# Nanobody substitutions against a reverse transcriptase-like protein

An arginine at the end of a helix marked the site on this target, a reverse transcriptase-like protein. Around it lay a loop bearing basic and hydrophobic side chains, a second helix and a strand. All structures and binding effects described here were predicted by computation, and none was measured in a laboratory.

Target sequence: MRLVLYADGAARGNPGPAGAGAVLYDEKGKLLAELAHPLGRATNNVAEYSALILGLEEAKRRGATAVDVRMDSLLVVQQMRGLWRIKHPGLVPLALRAGQLLASFPEREIHHVPREENSAADELSNRAIDEGEITA

Starting nanobody: QVQLQESGGGLVQPGGSLRLSCAASGFTVSGYTMSWVRQAPGEGREWVSDITWFVGITFYADSVKGRFTIARDNVKNTLYLLMDSLKSDDTAVYYCARVEGVDDGEEPPGYHWGQGTQVTVSS

The predicted pose of the binder on its target:
């Protein structure tokens, strides 16, 4: 089973109130899951990695054997491809977890997409922030 | 001194298999993202596969998925490309490369290239 994962992290301030959003589709474009998870206060890049992890964990729970990840964070995409260094200590544990998840699928891809192609995940990350602020 | 030496190329029939090796010296293969890239006569270089420095995440070009496997052996300090179900379109010189990672906002990553090994798939 191949799934397409769109993920986005949002932070209001860097750091600031943050949220993770993820959307999973099957390969025919059928919506399977919409995920929104508040992160408390985080930097934008921490939120982006957290959204990737959120989506990959759900794809794994659903028994996916192949995952095609799409994100508008060039930093996360390039770091997961091993093309950019991971220098910030706060990102290292997240990148390790995301990398372990990604490697655990028999097939994986990760691609950068323009921001306008990631609007569903973006809405979920912002919904997570709004909901987290209400319950805090 | 960084050196990469490929071997294992040769002539093979369509549907056949080969294992390419890339012996590395002067660095540890697990410390770098490593790539296989190929070049057919008269064409530009075509990326084939990566294995990342951290975790060892593998990625493949669409043209080789399900047929090729990248692997590394940290004890022998060697990168491999296992090629199955070879087609005539796979005929090329295959290069092993070490990716020189960059910080964000820097120039594109550089590569340290091996000498290449010829793979010829012909009936």
């Amino acid at each position: 089973m191949r799934l397409v994962l769109y993920a986005d992290g949002a932070a209001r301030g860097n750091p600031g109130p943050a949220g993770a959003g993820a959307v999973l589709y099957d390969e025919k474009g059928k919506l399977l899951a919409e995920l929104a998870h508040p992160l408390g206060r985080a930097t934008n890049n921490v939120a982006e990695y957290s959204a990737l992890i959120l989506g990959l964990e759900e794809a794994k729970r659903r028994g996916a054997t192949a995952v095609d990840v799409r994100m508008d964070s060039l930093l996360v995409v390039q770091q997961m491809r091993g093309l950019w260094r991971i220098k910030h200590p706060g990102l290292v544990p997240l990148a390790l977890r995301a990398g372990q998840l990604l490697a655990s699928f028999p097939e994986r891809e990760i691609h950068h997409v323009p921001r306008e192609e990631n609007s569903a995940a973006d809405e979920l990350s912002n919904r997570a922030i709004d909901e987290g602020e209400i319950t805090a | 001194q960084v050196q990469l030496q490929e071997s294992g190329g040769g002539l093979v029939q369509p549907g056949g298999s080969l294992r390419l090796s890339c012996a590395a010296s002067g660095f540890t293969v697990s410390g770098y993202t490593m790539s296989w890239v190929r070049q057919a006569p008269g064409e530009g270089r075509e990326w084939v596969s990566d294995i990342t420095w951290f975790v060892g995440i593998t990625f493949y070009a669409d043209s080789v998925k399900g047929r090729f496997t990248i692997a590394r052996d940290n004890v022998k300090n060697t990168l491999y490309l296992l090629m199955d179900s070879l087609k005539s379109d796979d005929t090329a010189v295959y290069y092993c490369a070490r990716v020189e990672g960059v910080d964000d906002g820097e120039e594109p990553p550089g590569y340290h290239w091996g000498q290449g090994t010829q793979v010829t798939v012909s009936s």

Numbering ran sequentially along each chain and followed no antibody scheme. At the start, the nanobody's CDR2 loop met that arginine, Arg81, and reached the target's helix at Gly99 and strand at Arg108, while CDR3 followed the target loop from Leu83 to Lys87. Each candidate was built from and compared with the best design so far, called the parent sequence.

1. Changing aspartate 50 to leucine and valine 55 to tyrosine in CDR2, with aspartate 104 to asparagine in CDR3, was predicted to destabilize the complex greatly. Leu50 lost the salt bridge to target Arg81 and Asn104 left target Trp84, although Tyr55 covered more of the helix around Gly99. The missing charge pair was a plausible cause, but no substitution was tested alone. The parent sequence stayed.

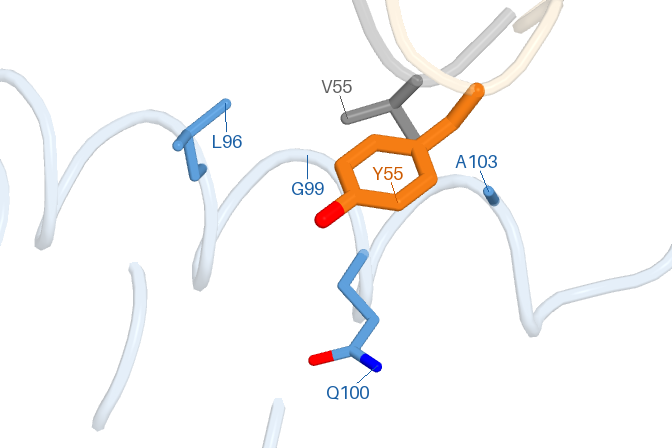
Valine 55 to tyrosine beside target Leu96, Gly99, Gln100 and Ala103, with the old side chain gray, the new one orange and target residues blue. These views use one predicted model apiece and draw its polar contacts as dashes; the description keeps to bonds found in a majority of the models.

2. A large destabilization was predicted for threonine 52 to isoleucine and valine 55 to glycine in CDR2, combined with valine 102 to proline in CDR3. This candidate could not be placed reliably on the target and was dropped. Previously, Thr52 had touched target Arg81 and Gly82, Val55 had touched Gly99, and Val102 had paired backbone to backbone with Leu83 and Arg85. Proline lacks an amide hydrogen, so it may have broken that pairing.

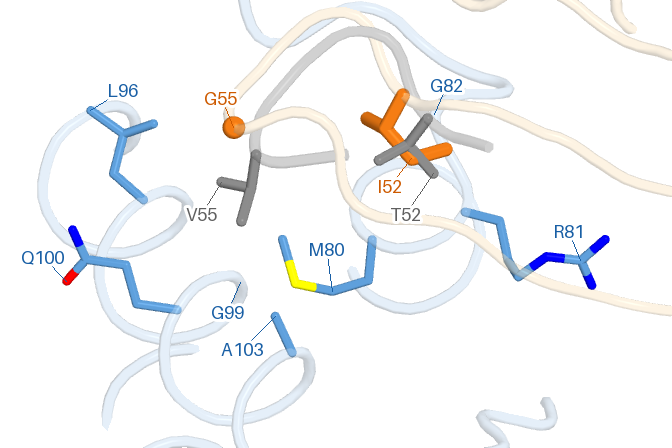
Threonine 52 to isoleucine and valine 55 to glycine, with target Met80, Arg81, Gly82, Leu96 and Gly99.

3. Glycine 101 to glutamate, in CDR3, was predicted to stabilize the complex. The backbone hydrogen bond to target Arg85 remained, and the new side chain rested against that arginine. Either the added contact or a less flexible loop could have helped. Glu101 entered the parent sequence.

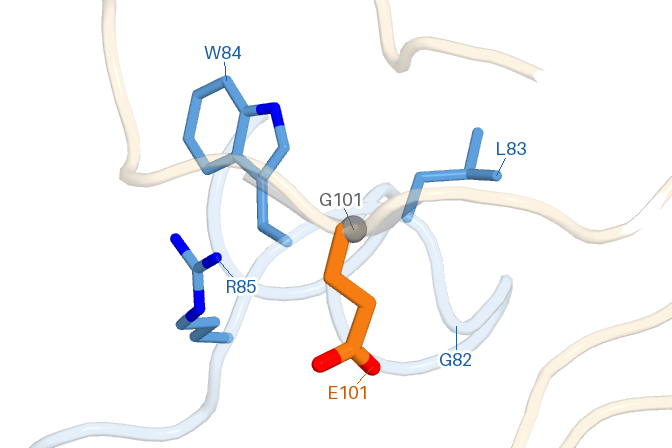
Glycine 101 to glutamate, with target Gly82, Leu83, Trp84 and Arg85.

4. Together, phenylalanine 59 to tryptophan in CDR2 and aspartate 104 to glutamate and tyrosine 111 to arginine in CDR3 were predicted to stabilize the complex. Trp59 kept the contacts with target Arg81, Arg108 and Ile110, added Met80, Leu102 and Glu109, and hydrogen-bonded to the Met80 backbone. Glu104 stayed against target Trp84 but lacked the aspartate's salt bridge to Lys87, while neither residue at 111 made a lasting contact. All three were carried forward, with the credit unassigned.

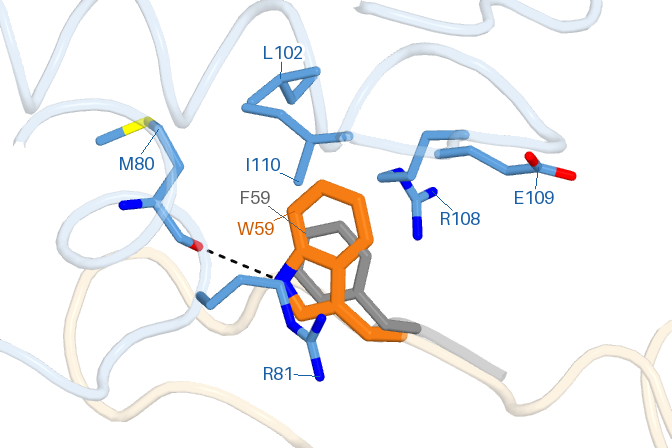
Phenylalanine 59 to tryptophan, with target Met80, Arg81, Leu102, Arg108, Glu109 and Ile110.

5. Shortening glutamate 100 to aspartate in CDR3 left predicted stability about the same. Neither side chain engaged the target steadily, which probably explained the tolerance. Neighboring Glu101 gained a contact with target Gly82 to no evident benefit, and the parent sequence was kept.

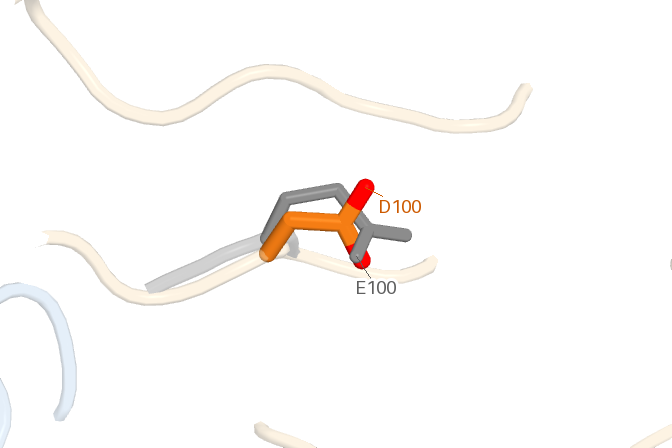
Glutamate 100 to aspartate, with no target residue near enough to be drawn.

6. Threonine 58 to aspartate, in CDR2, was predicted neither to stabilize nor to destabilize the complex appreciably. The backbone hydrogen bond to target Arg108 persisted, while the side-chain hydrogen bond became a salt bridge. A charged group pays more to shed its water, which may have offset the attraction. Thr58 stayed.

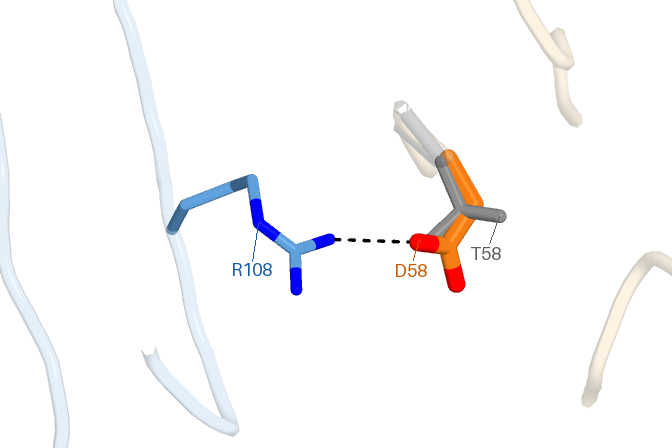
Threonine 58 to aspartate, with target Arg108.

7. The candidate carrying aspartate 50 to tryptophan and threonine 52 to tyrosine in CDR2, plus glutamate 104 to valine in CDR3, was predicted to destabilize the complex severely. Trp50 and Tyr52 hydrogen-bonded to the target backbone at Arg81 and Gln79, respectively, and Val104 touched target Leu75 as well as Trp84. However, the salt bridge to Arg81 vanished, as did the hydrogen bond from nanobody Thr33 to target Gly82. Added bulk apparently could not replace those polar interactions, and the candidate was set aside.

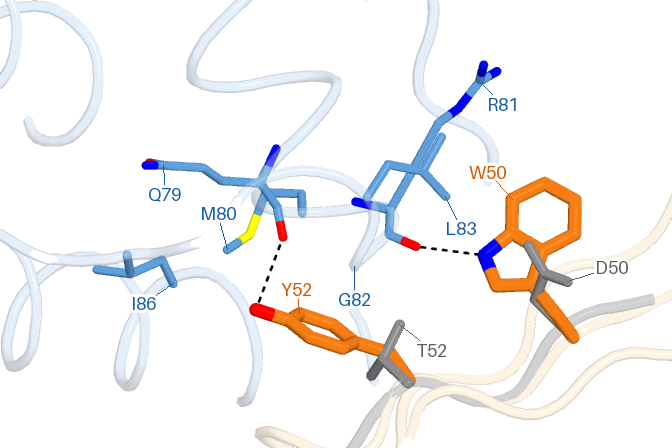
Threonine 52 to tyrosine and aspartate 50 to tryptophan, with target Gln79 through Leu83 and Ile86.

8. Trimming glutamate 101 to alanine in CDR3 was predicted to stabilize the complex. Side-chain contacts with target Leu83 and Arg85 disappeared, leaving the backbone hydrogen bond to Arg85, so contacts did not explain the gain. Alanine may have restrained the loop more than glycine while being easier to accommodate than glutamate. This candidate became the parent sequence.

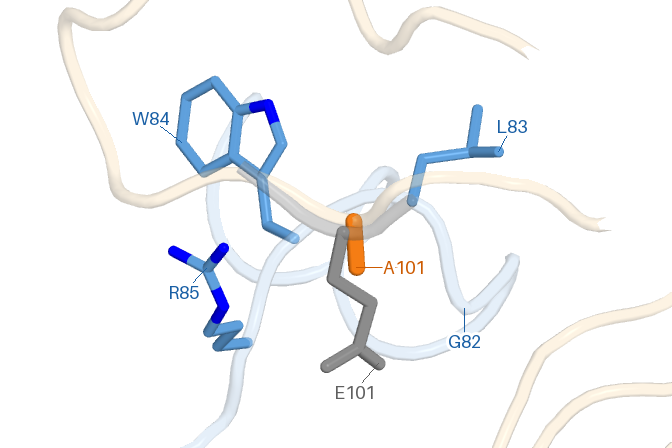
Glutamate 101 to alanine, with target Gly82, Leu83, Trp84 and Arg85.

9. At the same position, alanine 101 to tyrosine was predicted to destabilize the complex. Tyr101 leaned against target Arg85 but lost the backbone hydrogen bond to it, and nanobody Val102 lost its backbone bond to target Leu83. The ring seemed to have disturbed the alignment of the two loops. Ala101 was retained.

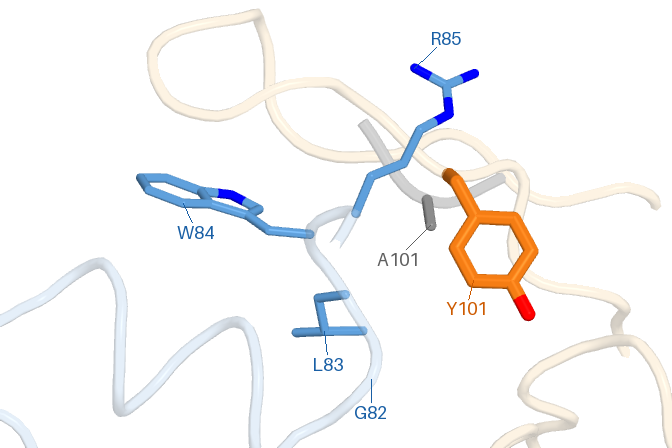
Alanine 101 to tyrosine, with target Gly82, Leu83, Trp84 and Arg85.

10. Predicted stability hardly moved on reverting tryptophan 59 to phenylalanine in CDR2. The smaller ring gave up target Met80, including the hydrogen bond, but still met Arg81, Leu102 and Arg108 through Ile110. Either aromatic residue thus appeared adequate, suggesting that the gain in candidate 4 owed something to its other substitutions. The parent sequence kept Trp59.

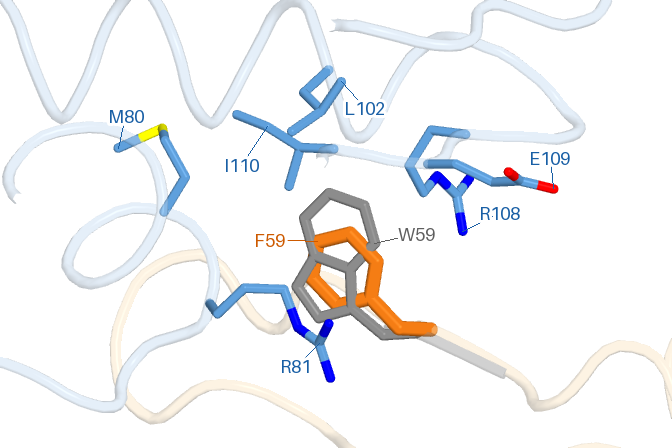
Tryptophan 59 to phenylalanine, with target Met80, Arg81, Leu102, Arg108, Glu109 and Ile110.

11. Valine 55 to tyrosine in CDR2, joined by alanine 101 to valine and glutamate 104 to aspartate in CDR3, was predicted to destabilize the complex greatly. Tyr55 touched the same helix residues as valine had, while nanobody Phe54 exchanged target Ile86, Ala95 and Leu96 for Met80. Asp104 kept target Trp84 and added Leu75. Val101 met target Leu83 but lost the backbone bond to Arg85, a possible cause that echoed candidate 9. None was adopted.

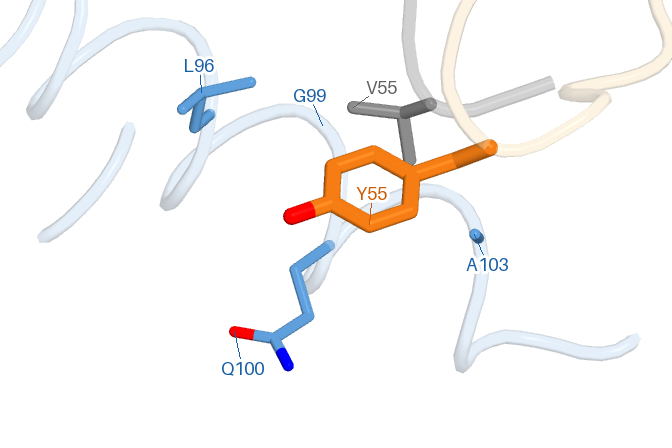
Valine 55 to tyrosine, with target Leu96, Gly99, Gln100 and Ala103.

12. Tryptophan 53 to asparagine, in CDR2, was predicted to be roughly neutral. The ring's contact with target Ile86 went unreplaced, and nanobody Phe54 drew away from Ile86 and Ala95. That edge of the interface therefore seemed to contribute little. The parent sequence was unchanged.

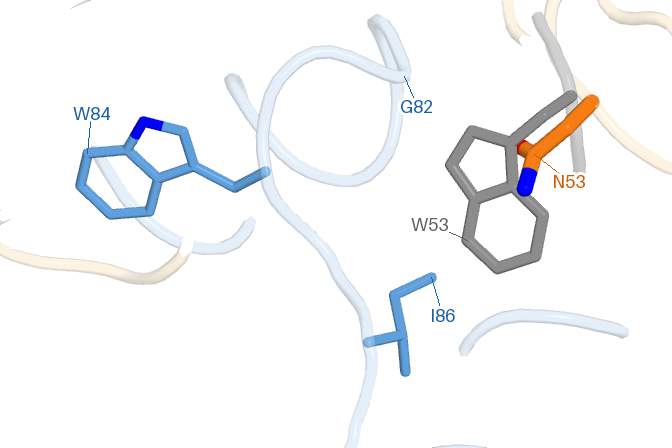
Tryptophan 53 to asparagine, with target Gly82, Trp84 and Ile86.

13. Combining threonine 33 to alanine in CDR1, valine 55 to glycine in CDR2 and glycine 110 to tyrosine in CDR3 was predicted to destabilize the complex severely. Ala33 still touched target Gly82 but had no hydroxyl to bond with its backbone, and nanobody Thr52 lost contact with Arg81 and Gly82. Gly55 left target Leu96, Gly99 and Gln100, only grazing Ala103. Nanobody position 110 made no stable contact in either form, though tyrosine could have altered the loop's shape. Any of these might have contributed, and all were discarded.

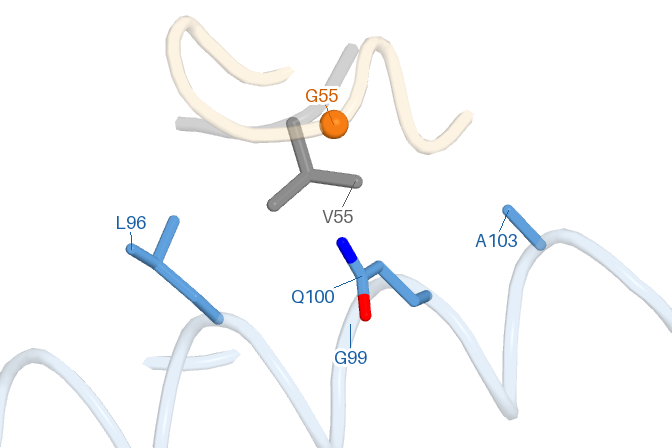
Valine 55 to glycine, with target Leu96, Gly99, Gln100 and Ala103.

14. With alanine 101 to glutamine in CDR3, the complex was predicted to be about as stable as before. The backbone hydrogen bond to target Arg85 survived. Since glutamine matched alanine whereas the similarly sized glutamate had fallen short, length alone was unlikely to have been glutamate's drawback. Ala101 remained.

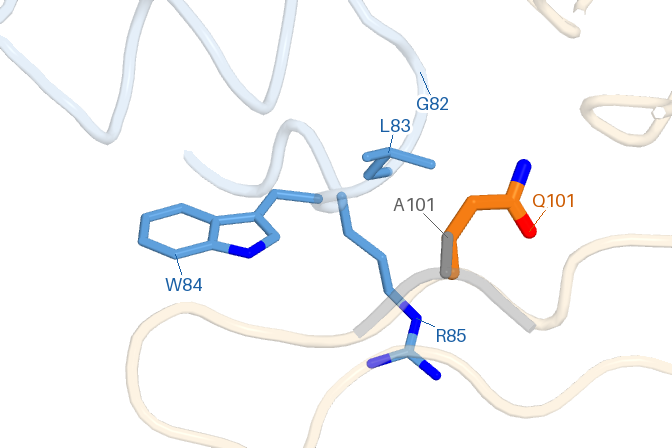
Alanine 101 to glutamine, with target Gly82, Leu83, Trp84 and Arg85.

15. Destabilization was predicted for valine 55 to glycine and tryptophan 59 to phenylalanine in CDR2, together with glutamate 104 to aspartate in CDR3. Gly55 lost the target helix, and Phe59 lost target Met80 and Leu102. Asp104 touched target Leu75 alongside Trp84, while nanobody Glu106 lost its salt bridge to target Arg85. Because Phe59 alone had been neutral, suspicion fell on positions 55 and 104. The parent sequence stood.

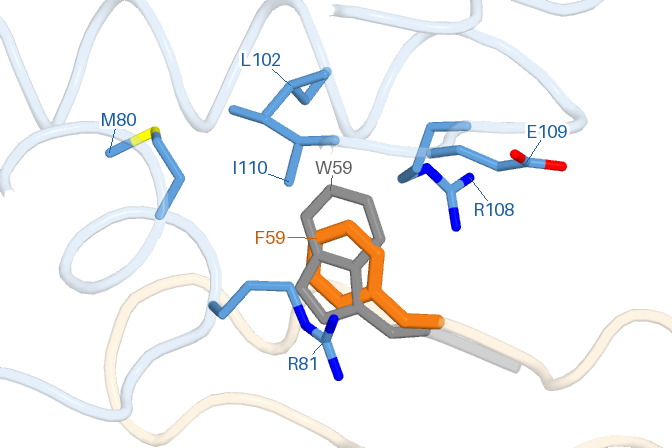
Tryptophan 59 to phenylalanine, with target Met80, Arg81, Leu102 and Arg108 through Ile110.

16. Valine 102 to serine, in CDR3, made little difference to predicted stability. Serine preserved the backbone pairing with target Leu83 and Arg85, suggesting that the main chain did the work here. Nanobody Asp103 lost its salt bridge to target Arg85 and its packing against Lys87 without evident cost. Val102 was kept.

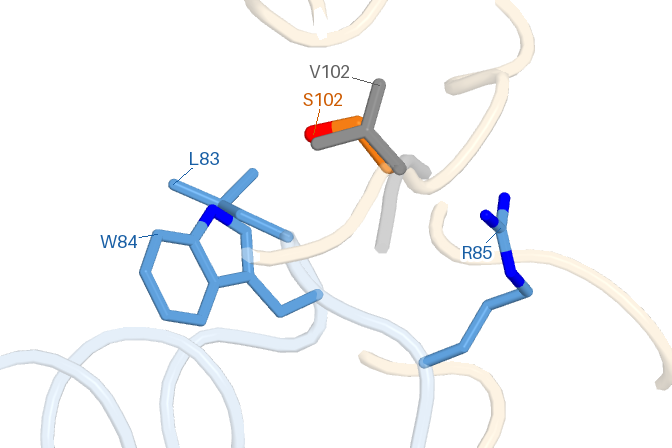
Valine 102 to serine, with target Leu83, Trp84 and Arg85.

The best design overall was candidate 8, predicted to form a far more stable complex than the starting nanobody, with a confidently modelled interface. It differed from the start by phenylalanine 59 to tryptophan, glycine 101 to alanine, aspartate 104 to glutamate and tyrosine 111 to arginine.

Final sequence: QVQLQESGGGLVQPGGSLRLSCAASGFTVSGYTMSWVRQAPGEGREWVSDITWFVGITWYADSVKGRFTIARDNVKNTLYLLMDSLKSDDTAVYYCARVEAVDEGEEPPGRHWGQGTQVTVSS

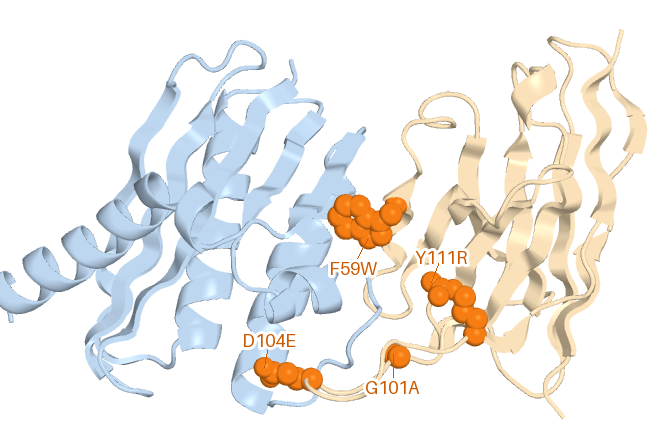
The whole final complex, with the target pale blue, the nanobody pale orange and the side chains that differ from the start as orange spheres.

Around target Arg81 and Gly82, the predictions favored compact polar residues on the nanobody: aspartate at 50 for the salt bridge and threonines at 33 and 52. They also favored valine at 55 against the helix at target Gly99. Candidates with large hydrophobic residues at 50 or 52, alanine at 33, or glycine or tyrosine at 55 all fared worse, although these substitutions came only in combinations. Along the target strand, either tryptophan or phenylalanine served at nanobody position 59, and either threonine or aspartate at 58.

Along the target loop at Leu83 and Arg85, the predictions favored intact backbone hydrogen bonds from nanobody positions 101 and 102. Alanine or glutamine suited 101 best, and valine or serine suited 102. Tyrosine at 101 was a residue to avoid, as, less certainly, were valine there and proline at 102. Glu104, against target Trp84, and Arg111 were favored only as part of a group. Throughout, preserving the central salt bridge and the backbone pairing was a better guide to predicted stability than enlarging side chains to touch more of the target.